The site considered here, on a HesB family protein from Coxiellaceae, poses a problem of mixed chemistry. Its loops and strands set acidic and basic side chains beside small hydrophobic patches and exposed backbone, so a binder must cover nonpolar surface while satisfying the polar groups it buries. The binder is a nanobody of 115 residues, numbered sequentially rather than by an antibody scheme. All structures and binding effects are computed estimates that await experimental testing.

Target sequence: MTQAETIIEFTKAAYTHIQSLIKKRTEHSFFRLSIKKTGCSGYMYQPEIVENPKENDVLMKTAIGLSVAIDPKCLHMIKGTVVDYVKKDLGQYQLHFNNPNAIGACGCGESFHLKEE

Starting nanobody: QVQLVESGGALVQPGGSLRLSCAASGFISNAKYKRWYRQAPGKEREWVAGMISEYDSKSYEDSVKGRFTISRDDARNTVYLQMNSLKPEDTAVYYCNVGFSRSYWGQGTQVTVSS

Co-folded model of the target and the binder:
Amino acid sequence: MTQAETIIEFTKAAYTHIQSLIKKRTEHSFFRLSIKKTGCSGYMYQPEIVENPKENDVLMKTAIGLSVAIDPKCLHMIKGTVVDYVKKDLGQYQLHFNNPNAIGACGCGESFHLKEE
Amino acid sequence: QVQLVESGGALVQPGGSLRLSCAASGFISNAKYKRWYRQAPGKEREWVAGMISEYDSKSYEDSVKGRFTISRDDARNTVYLQMNSLKPEDTAVYYCNVGFSRSYWGQGTQVTVSS
């Protein structure tokens, strides 16, 4: 039996939160992840709930059953990321991206820098 | 506080296999993630493989996919890295990394692949 391989992974807390958002929209929606370059030195995660993935998105289904679409442009940058749902300093909860390939993370977990080749 | 000790590093010929172990002094079943990294001489440490404790979901850096397998034994508080079809470019010190609210690192085990 082939071992299951995933591009990104989710804690139970993140899965529960994301599924609650999906159920409020269209139950067959996807969690979509892409990145946006911020100036010259960094990137920002762009999580969203979408009804239809983009044409070239990489599709995966997590072991717990979440449907995920990943922008192929960011695939190698985010591989191995663990998505969590954590309480922040002001008491609010938000998604946190723990990326093993990131050199520096902002305190919010929404942006990162990559190590140069 | 959790202490991690890697073992199993050795000198092997290209095409060979090794199994690395990472023994923990505490329960790793509650960890958010378990990972292996490696650092070759003169290079920065790089991620190799990872898994989530709650289910058998695993991910790998592209150059090791299909050759390396991460696994765990919660009863023994141990994380493993099975390395097959080893290449000279796999030569590095391999580090275990286990994440809770904070992350913990071992001191590393040397793997050398040379003819």
């Amino acid at each position: 039996m082939t071992q299951a391989e995933t591009i990104i992974e989710f804690t139970k807390a993140a899965y529960t939160h994301i599924q609650s958002l999906i159920k409020k929209r269209t139950e067959h929606s996807f969690f979509r992840l892409s990145i946006k370059k911020t100036g010259c030195s960094g990137y920002m995660y762009q999580p969203e709930i979408v009804e239809n993935p983009k044409e070239n998105d990489v599709l995966m289904k997590t072991a717990i059953g979440l449907s995920v679409a990943i922008d192929p442009k960011c695939l190698h940058m985010i591989k191995g990321t663990v998505v969590d749902y954590v309480k922040k300093d002001l008491g609010q909860y938000q998604l946190h991206f723990n990326n093993p390939n990131a050199i520096g993370a902002c305190g919010c977990g929404e942006s990162f820098h990559l190590k140069e080749e | 506080q959790v202490q991690l000790v890697e073992s199993g590093g050795a000198l092997v010929q290209p095409g060979g296999s090794l199994r690395l172990s990472c023994a923990a002094s505490g329960f790793i079943s509650n960890a958010k993630y378990k990972r292996w990294y490696r650092q070759a001489p003169g290079k920065e440490r790089e991620w190799v493989a990872g898994m989530i404790s709650e289910y058998d979901s695993k991910s790998y850096e592209d150059s090791v996919k299909g050759r390396f397998t991460i696994s765990r034994d919660d009863a023994r508080n141990t994380v493993y890295l099975q390395m097959n079809s080893l290449k000279p470019e796999d030569t590095a010190v391999y580090y275990c990394n286990v994440g809770f609210s904070r992350s913990y690192w071992g001191q590393g085990t040397q793997v050398t692949v040379s003819s």

In the starting model, nanobody Tyr33 rests on target Val82 and Asn98, while nanobody Arg35 hydrogen bonds to target Gly80 and Asn98. CDR2 lies along the target's N-terminal segment, and the framework meets target Lys79 and Pro100. Every substitution is made in the nanobody, and each mutant is compared with the working design, the best obtained so far.

## Position 59

Should serine 59 be changed to aspartate, recognition of the target is predicted to deteriorate. This CDR2 serine hydrogen bonds to target Glu9, whereas the mutant has no reliable bound model. Repulsion between neighbouring carboxylates is a plausible cause.

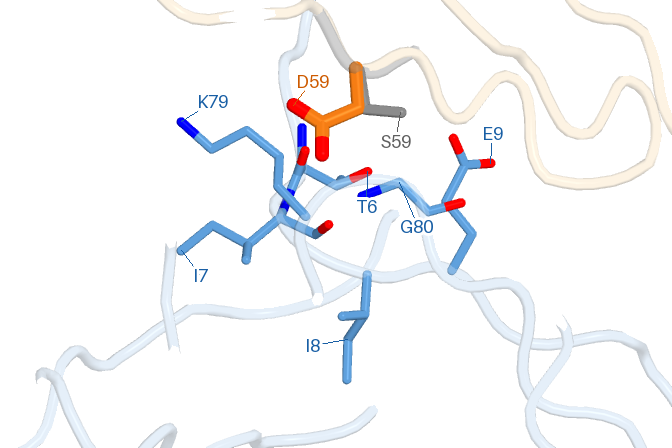
Serine 59 to aspartate near target Glu9, overlaid on the earlier pose (old side chain gray, new orange, target blue). Here and below, any dashes link polar atoms that lie close in one sampled model; only those that persist from model to model count as bonds in the text.

## Positions 33, 54, 55 and 57

It would seem that tyrosine 33 to glutamine, glutamate 54 to arginine, tyrosine 55 to methionine and serine 57 to alanine together leave predicted affinity much lower. No convincing complex emerges. The changes remove the ring covering target Val82, put a positive charge beside target Lys12 and replace a hydrogen-bond partner of the target Phe10 backbone. Their separate costs are unknown.

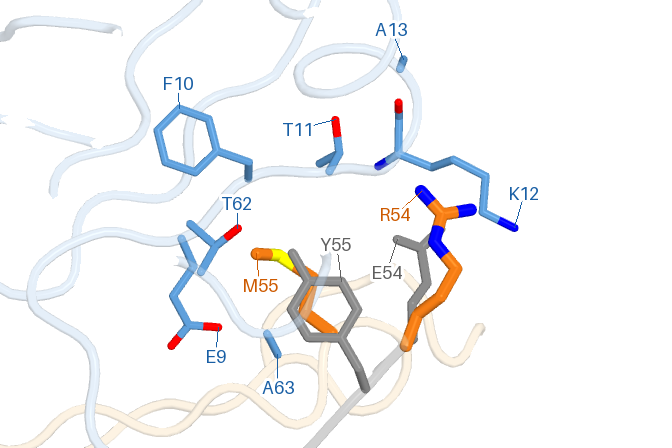
Tyrosine 55 to methionine and glutamate 54 to arginine, overlaid near target Phe10 and Lys12.

## Positions 33 and 59

Once tyrosine 33 to phenylalanine and serine 59 to threonine are in the sequence, predicted affinity is higher. Phe33, in CDR1, keeps the packing on target Val82 and Asn98. Thr59 trades the serine's hydrogen bond for packing on target Thr6, Glu9 and Gly80. Both changes add nonpolar character, which may suit these partly covered positions, and the pair is carried forward.

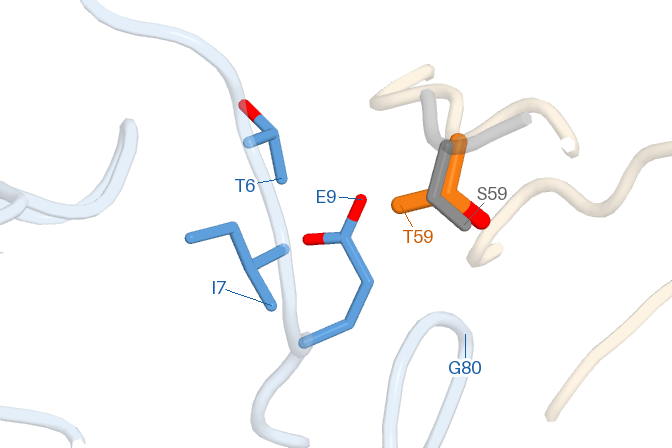
Serine 59 to threonine among target Thr6, Glu9 and Gly80.

## Position 52

If isoleucine 52 to valine is tested, it is expected to come out ahead of the working design. The isoleucine packs against target Glu9, Phe10 and Thr11. Valine packs against target Glu9 and Val82 and forms a backbone hydrogen bond to the former. The shorter side chain perhaps lets the main chains approach more closely, and Val52 is retained.

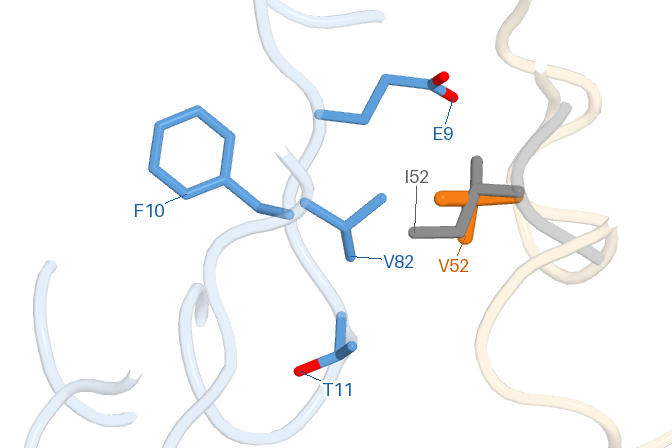
Isoleucine 52 to valine beside target Glu9 and Val82.

## Positions 54, 55, 57 and 99

Binding under glutamate 54 to aspartate, tyrosine 55 to threonine, serine 57 to glycine and glycine 99 to tyrosine is predicted to improve. Where Glu54 only packed on target Lys12, Asp54 also bonds to its backbone and touches target Thr11. Thr55 keeps the tyrosine's contacts with target Lys12 and Ile64, adding Thr11 and a hydrogen bond to the Phe10 backbone. Gly57 gives up a hydrogen bond to target Glu9, and Tyr99, in CDR3, merely grazes target Asn98.

Short polar side chains seem well matched to this exposed backbone, although no one substitution can be credited. All four enter the working design.

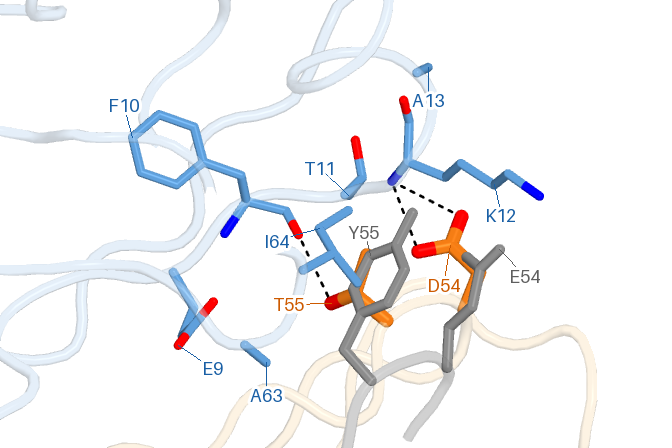
Tyrosine 55 to threonine and glutamate 54 to aspartate along target Phe10 to Lys12.

## Positions 33 and 54

With phenylalanine 33 changed to glutamate and aspartate 54 to glutamate, the nanobody becomes a far weaker binder by prediction. The model no longer settles on a pose. Since earlier designs accommodated Glu54, suspicion falls mainly on Glu33, which puts a charge where a ring covered target Val82.

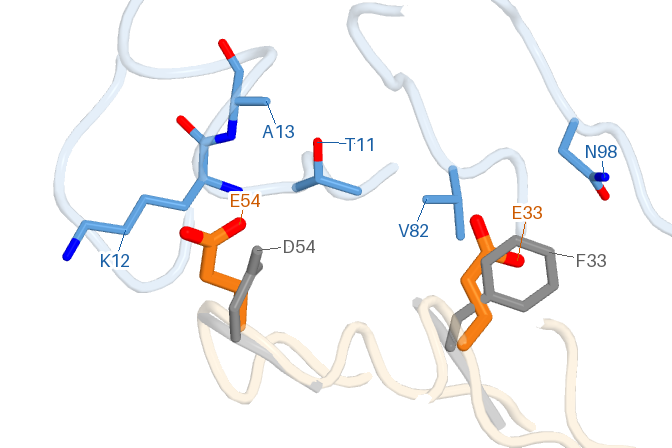
Aspartate 54 and phenylalanine 33 to glutamate, overlaid near target Lys12 and Val82.

## Positions 33 and 35

Should phenylalanine 33 be changed to leucine and arginine 35 to serine, predicted recognition deteriorates sharply. Leu33 still packs on target Val82 and Asn98. Ser35, however, makes no stable contact, forfeiting the arginine's hydrogen bonds to the target Gly80 and Asn98 backbones and the Asn98 side chain, as well as its packing on target Pro100. That loss is the likelier cause.

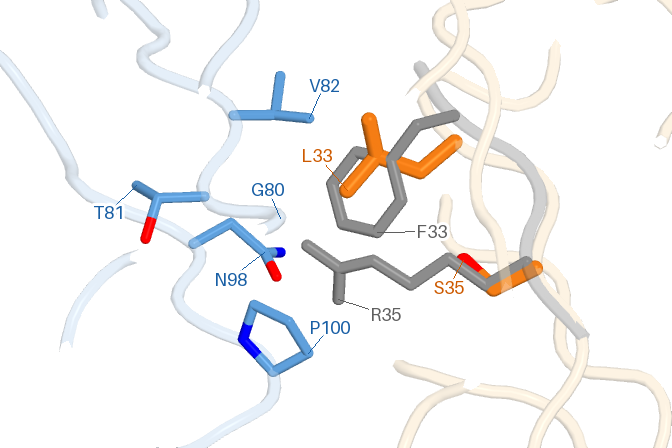
Arginine 35 to serine and phenylalanine 33 to leucine facing target Gly80, Val82 and Asn98.

## Position 59 revisited

It would seem that threonine 59 to aspartate leaves predicted affinity far lower. Thr59 by now packs on target Thr6, Ile8 and Glu9, while the mutant cannot be placed with confidence. As before, a carboxylate appears unwelcome beside this target glutamate.

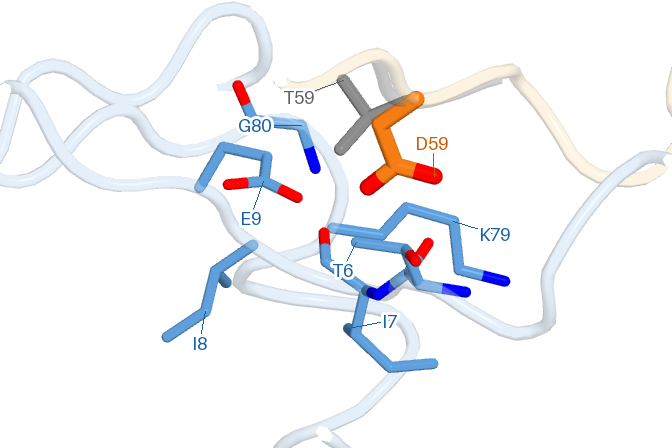
Threonine 59 to aspartate, overlaid near target Thr6, Ile8 and Glu9.

## Position 35

Once arginine 35 to serine is introduced alone, computed affinity is much lower. No dependable pose remains even with Phe33 intact, so this substitution is damaging in itself. Serine is presumably too short to reach the target backbone carbonyls that accept the arginine's hydrogen bonds.

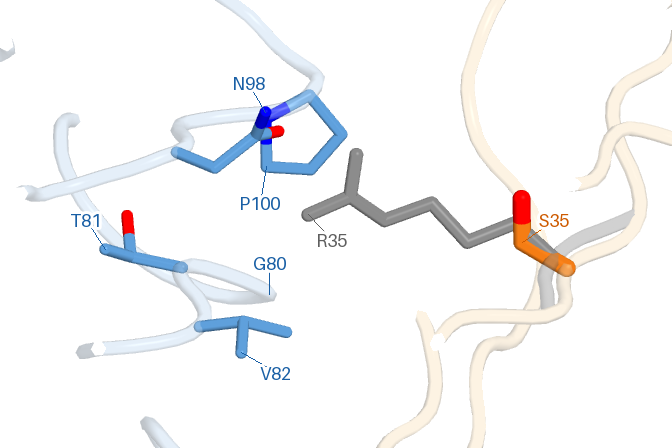
Arginine 35 to serine, overlaid near target Gly80, Asn98 and Pro100.

## Positions 33, 56, 59 and 99

If phenylalanine 33 to valine, aspartate 56 to asparagine, threonine 59 to serine and tyrosine 99 to leucine are tested together, the mutant is expected to fall behind the working design. Val33 reaches target Val82 but no longer Asn98, and Ser59 only brushes the surface that threonine packed against. Positions 56 and 99 have little contact before or after, so thinner packing at 33 and 59 is a reasonable explanation.

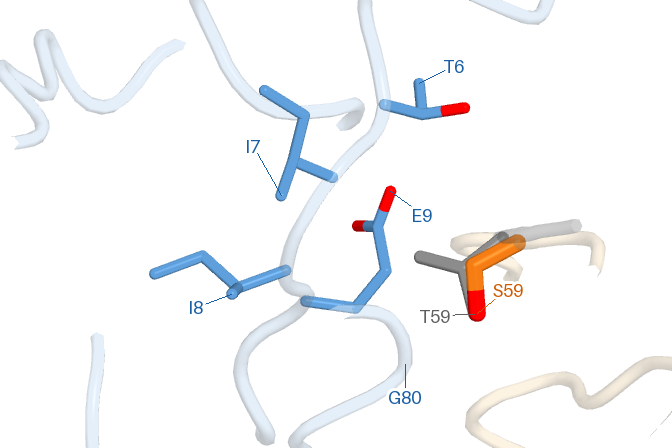
Threonine 59 to serine near target Thr6, Ile7 and Gly80.

## Positions 54 and 59

Binding under aspartate 54 to threonine and threonine 59 to isoleucine is impaired in the model. Ile59 extends its packing to target Ile7 and Gly80. Thr54 keeps the bond to the target Lys12 backbone but loses the aspartate's packing, and nanobody Thr55 loses its bond to target Phe10. Extra contact at one end of CDR2 apparently fails to offset loosening at the other.

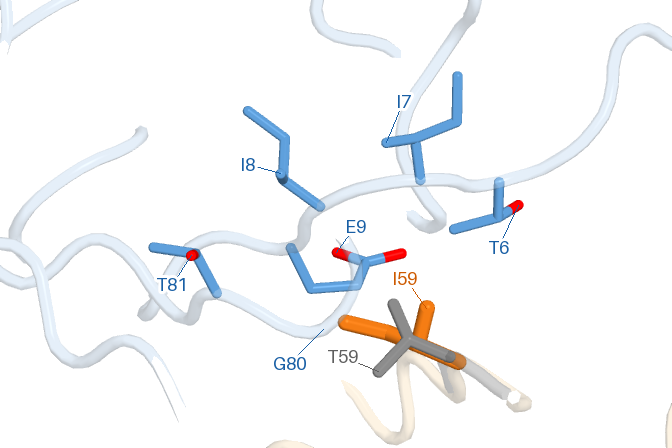
Threonine 59 to isoleucine against target Thr6 to Glu9 and Gly80.

## Position 35 revisited

With arginine 35 changed to threonine, the nanobody ends up a much weaker binder by prediction. Thr35 holds none of the arginine's contacts with target Gly80, Asn98 and Pro100. Like serine, it offers a hydroxyl but probably lacks the reach.

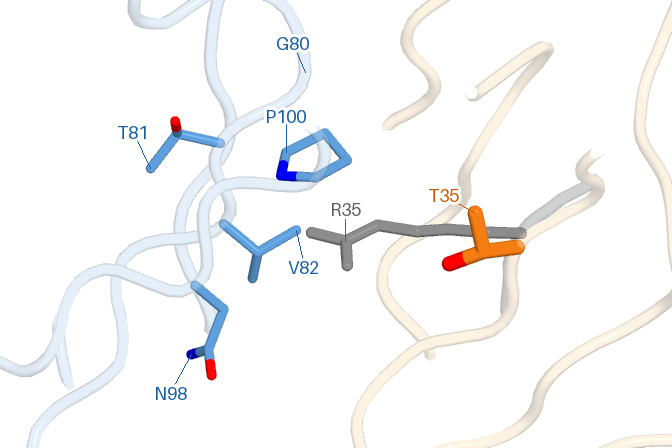
Arginine 35 to threonine opposite target Gly80, Asn98 and Pro100.

## Positions 56 to 59

Should aspartate 56 become glycine, glycine 57 serine, lysine 58 aspartate and threonine 59 serine, recognition is predicted to deteriorate. Positions 56 to 58 remain peripheral. Ser59 hydrogen bonds to target Glu9 but loses Ile8, while the unchanged Thr55 loses its hold on target Phe10 and Ile64. The substitutions may act indirectly, by reshaping the loop.

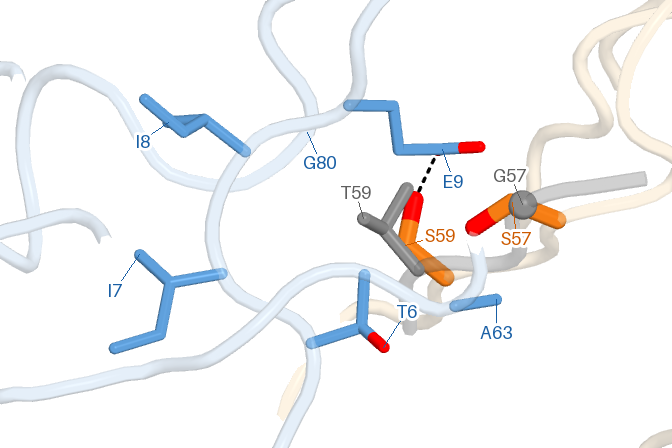
Threonine 59 and glycine 57 to serine near target Thr6 and Glu9.

## Position 33

It would seem that phenylalanine 33 to tyrosine leaves computed affinity lower. Tyrosine keeps the packing on target Val82 and Asn98 and even adds Thr11, so the contacts do not explain the result. One possibility is that the hydroxyl is partly buried without a hydrogen-bond partner.

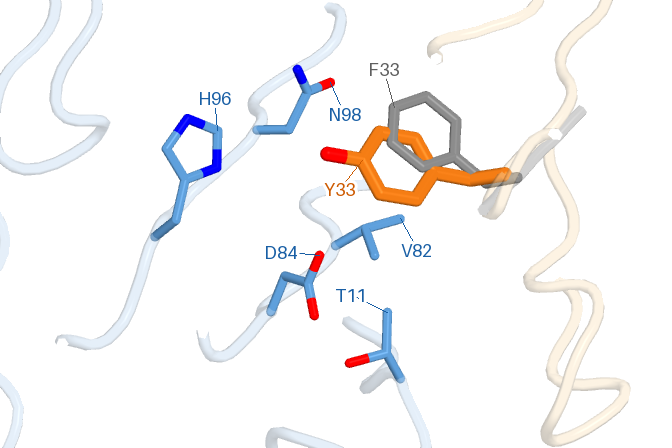
Phenylalanine 33 to tyrosine among target Thr11, Val82 and Asn98.

## Positions 33 and 35 revisited

Once phenylalanine 33 to lysine and arginine 35 to tyrosine are in the sequence, predicted affinity is far lower. No credible complex is obtained. The pair sets a charge against target Val82 and removes the guanidinium group that bridges target Gly80 and Asn98; either might suffice.

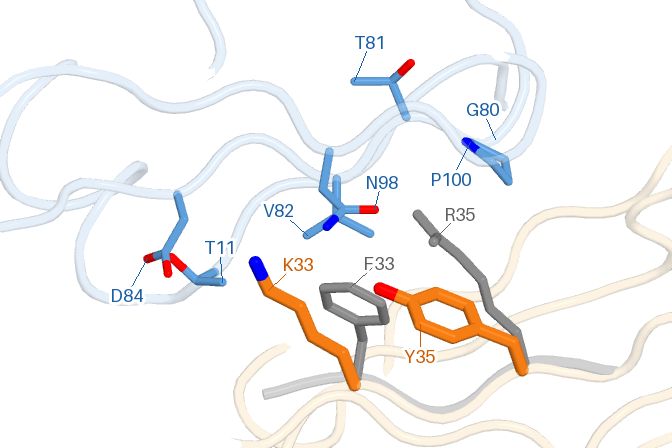
Arginine 35 to tyrosine and phenylalanine 33 to lysine, overlaid near target Gly80, Val82 and Asn98.

## Positions 35, 55, 58 and 59

If arginine 35 to threonine, threonine 55 to tyrosine, lysine 58 to histidine and threonine 59 to lysine are tested together, the mutant is expected to trail the working design badly. Its binding mode is unresolved. Thr35 was already very costly alone, so little can be inferred about the three CDR2 changes.

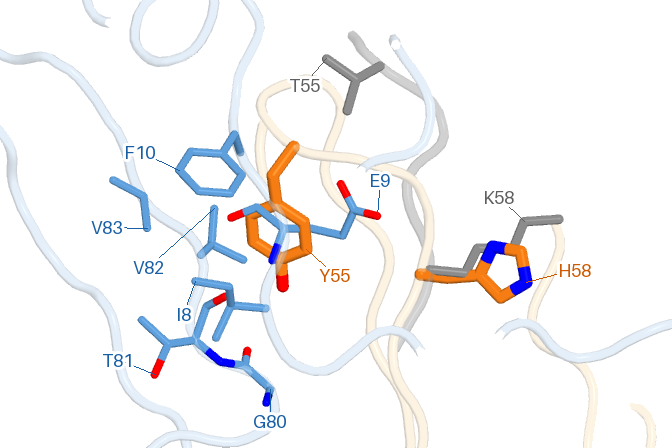
Threonine 55 to tyrosine and lysine 58 to histidine, overlaid near target Glu9 and Phe10.

## A further substitution at 35

Binding under arginine 35 to glutamine is predicted to be severely impaired. The mutant has no trustworthy pose. Glutamine can donate hydrogen bonds, but it is shorter and uncharged, and presumably cannot span target Gly80 and Asn98 as arginine does.

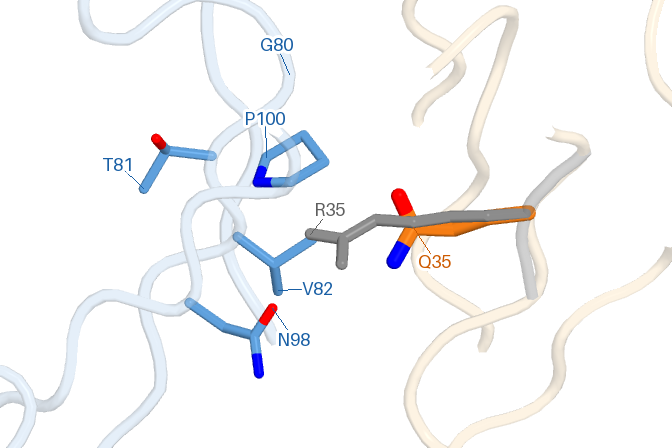
Arginine 35 to glutamine, overlaid near target Gly80 and Asn98.

## The resulting design

The best design overall carries Phe33, Val52, Asp54, Thr55, Gly57, Thr59 and Tyr99. It is predicted to bind far better than the starting nanobody, through a confidently modelled interface.

Final nanobody: QVQLVESGGALVQPGGSLRLSCAASGFISNAKFKRWYRQAPGKEREWVAGMVSDTDGKTYEDSVKGRFTISRDDARNTVYLQMNSLKPEDTAVYYCNVYFSRSYWGQGTQVTVSS

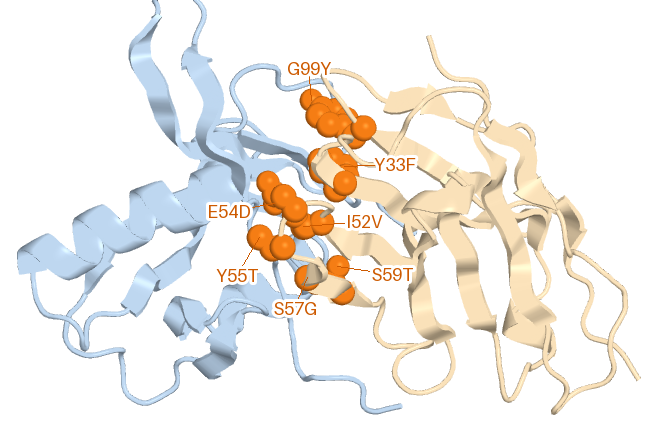
The final complex, with target pale blue, nanobody pale orange and side chains that differ from the start as orange spheres.

The predictions most clearly favor arginine at binder position 35, whose long, charged side chain reaches the target Gly80 and Asn98 backbones; serine, threonine and glutamine each fall far short. At 33 they favor phenylalanine over tyrosine to cover target Val82 and Asn98, and mutants carrying a charge there fare poorly.

In CDR2 they favor compact side chains: valine at 52 and, on evidence from combined substitutions, aspartate at 54 and threonine at 55 to bond to the target backbone, with threonine at 59 for packing. Aspartate at 59, beside target Glu9, is to be avoided.

The modelled interface also includes salt bridges from binder Lys32 to target Asp84 and binder Asp62 to target Lys79, and packing of binder Tyr37 and Trp47 on target Pro100. These positions were never varied, so their importance remains an inference.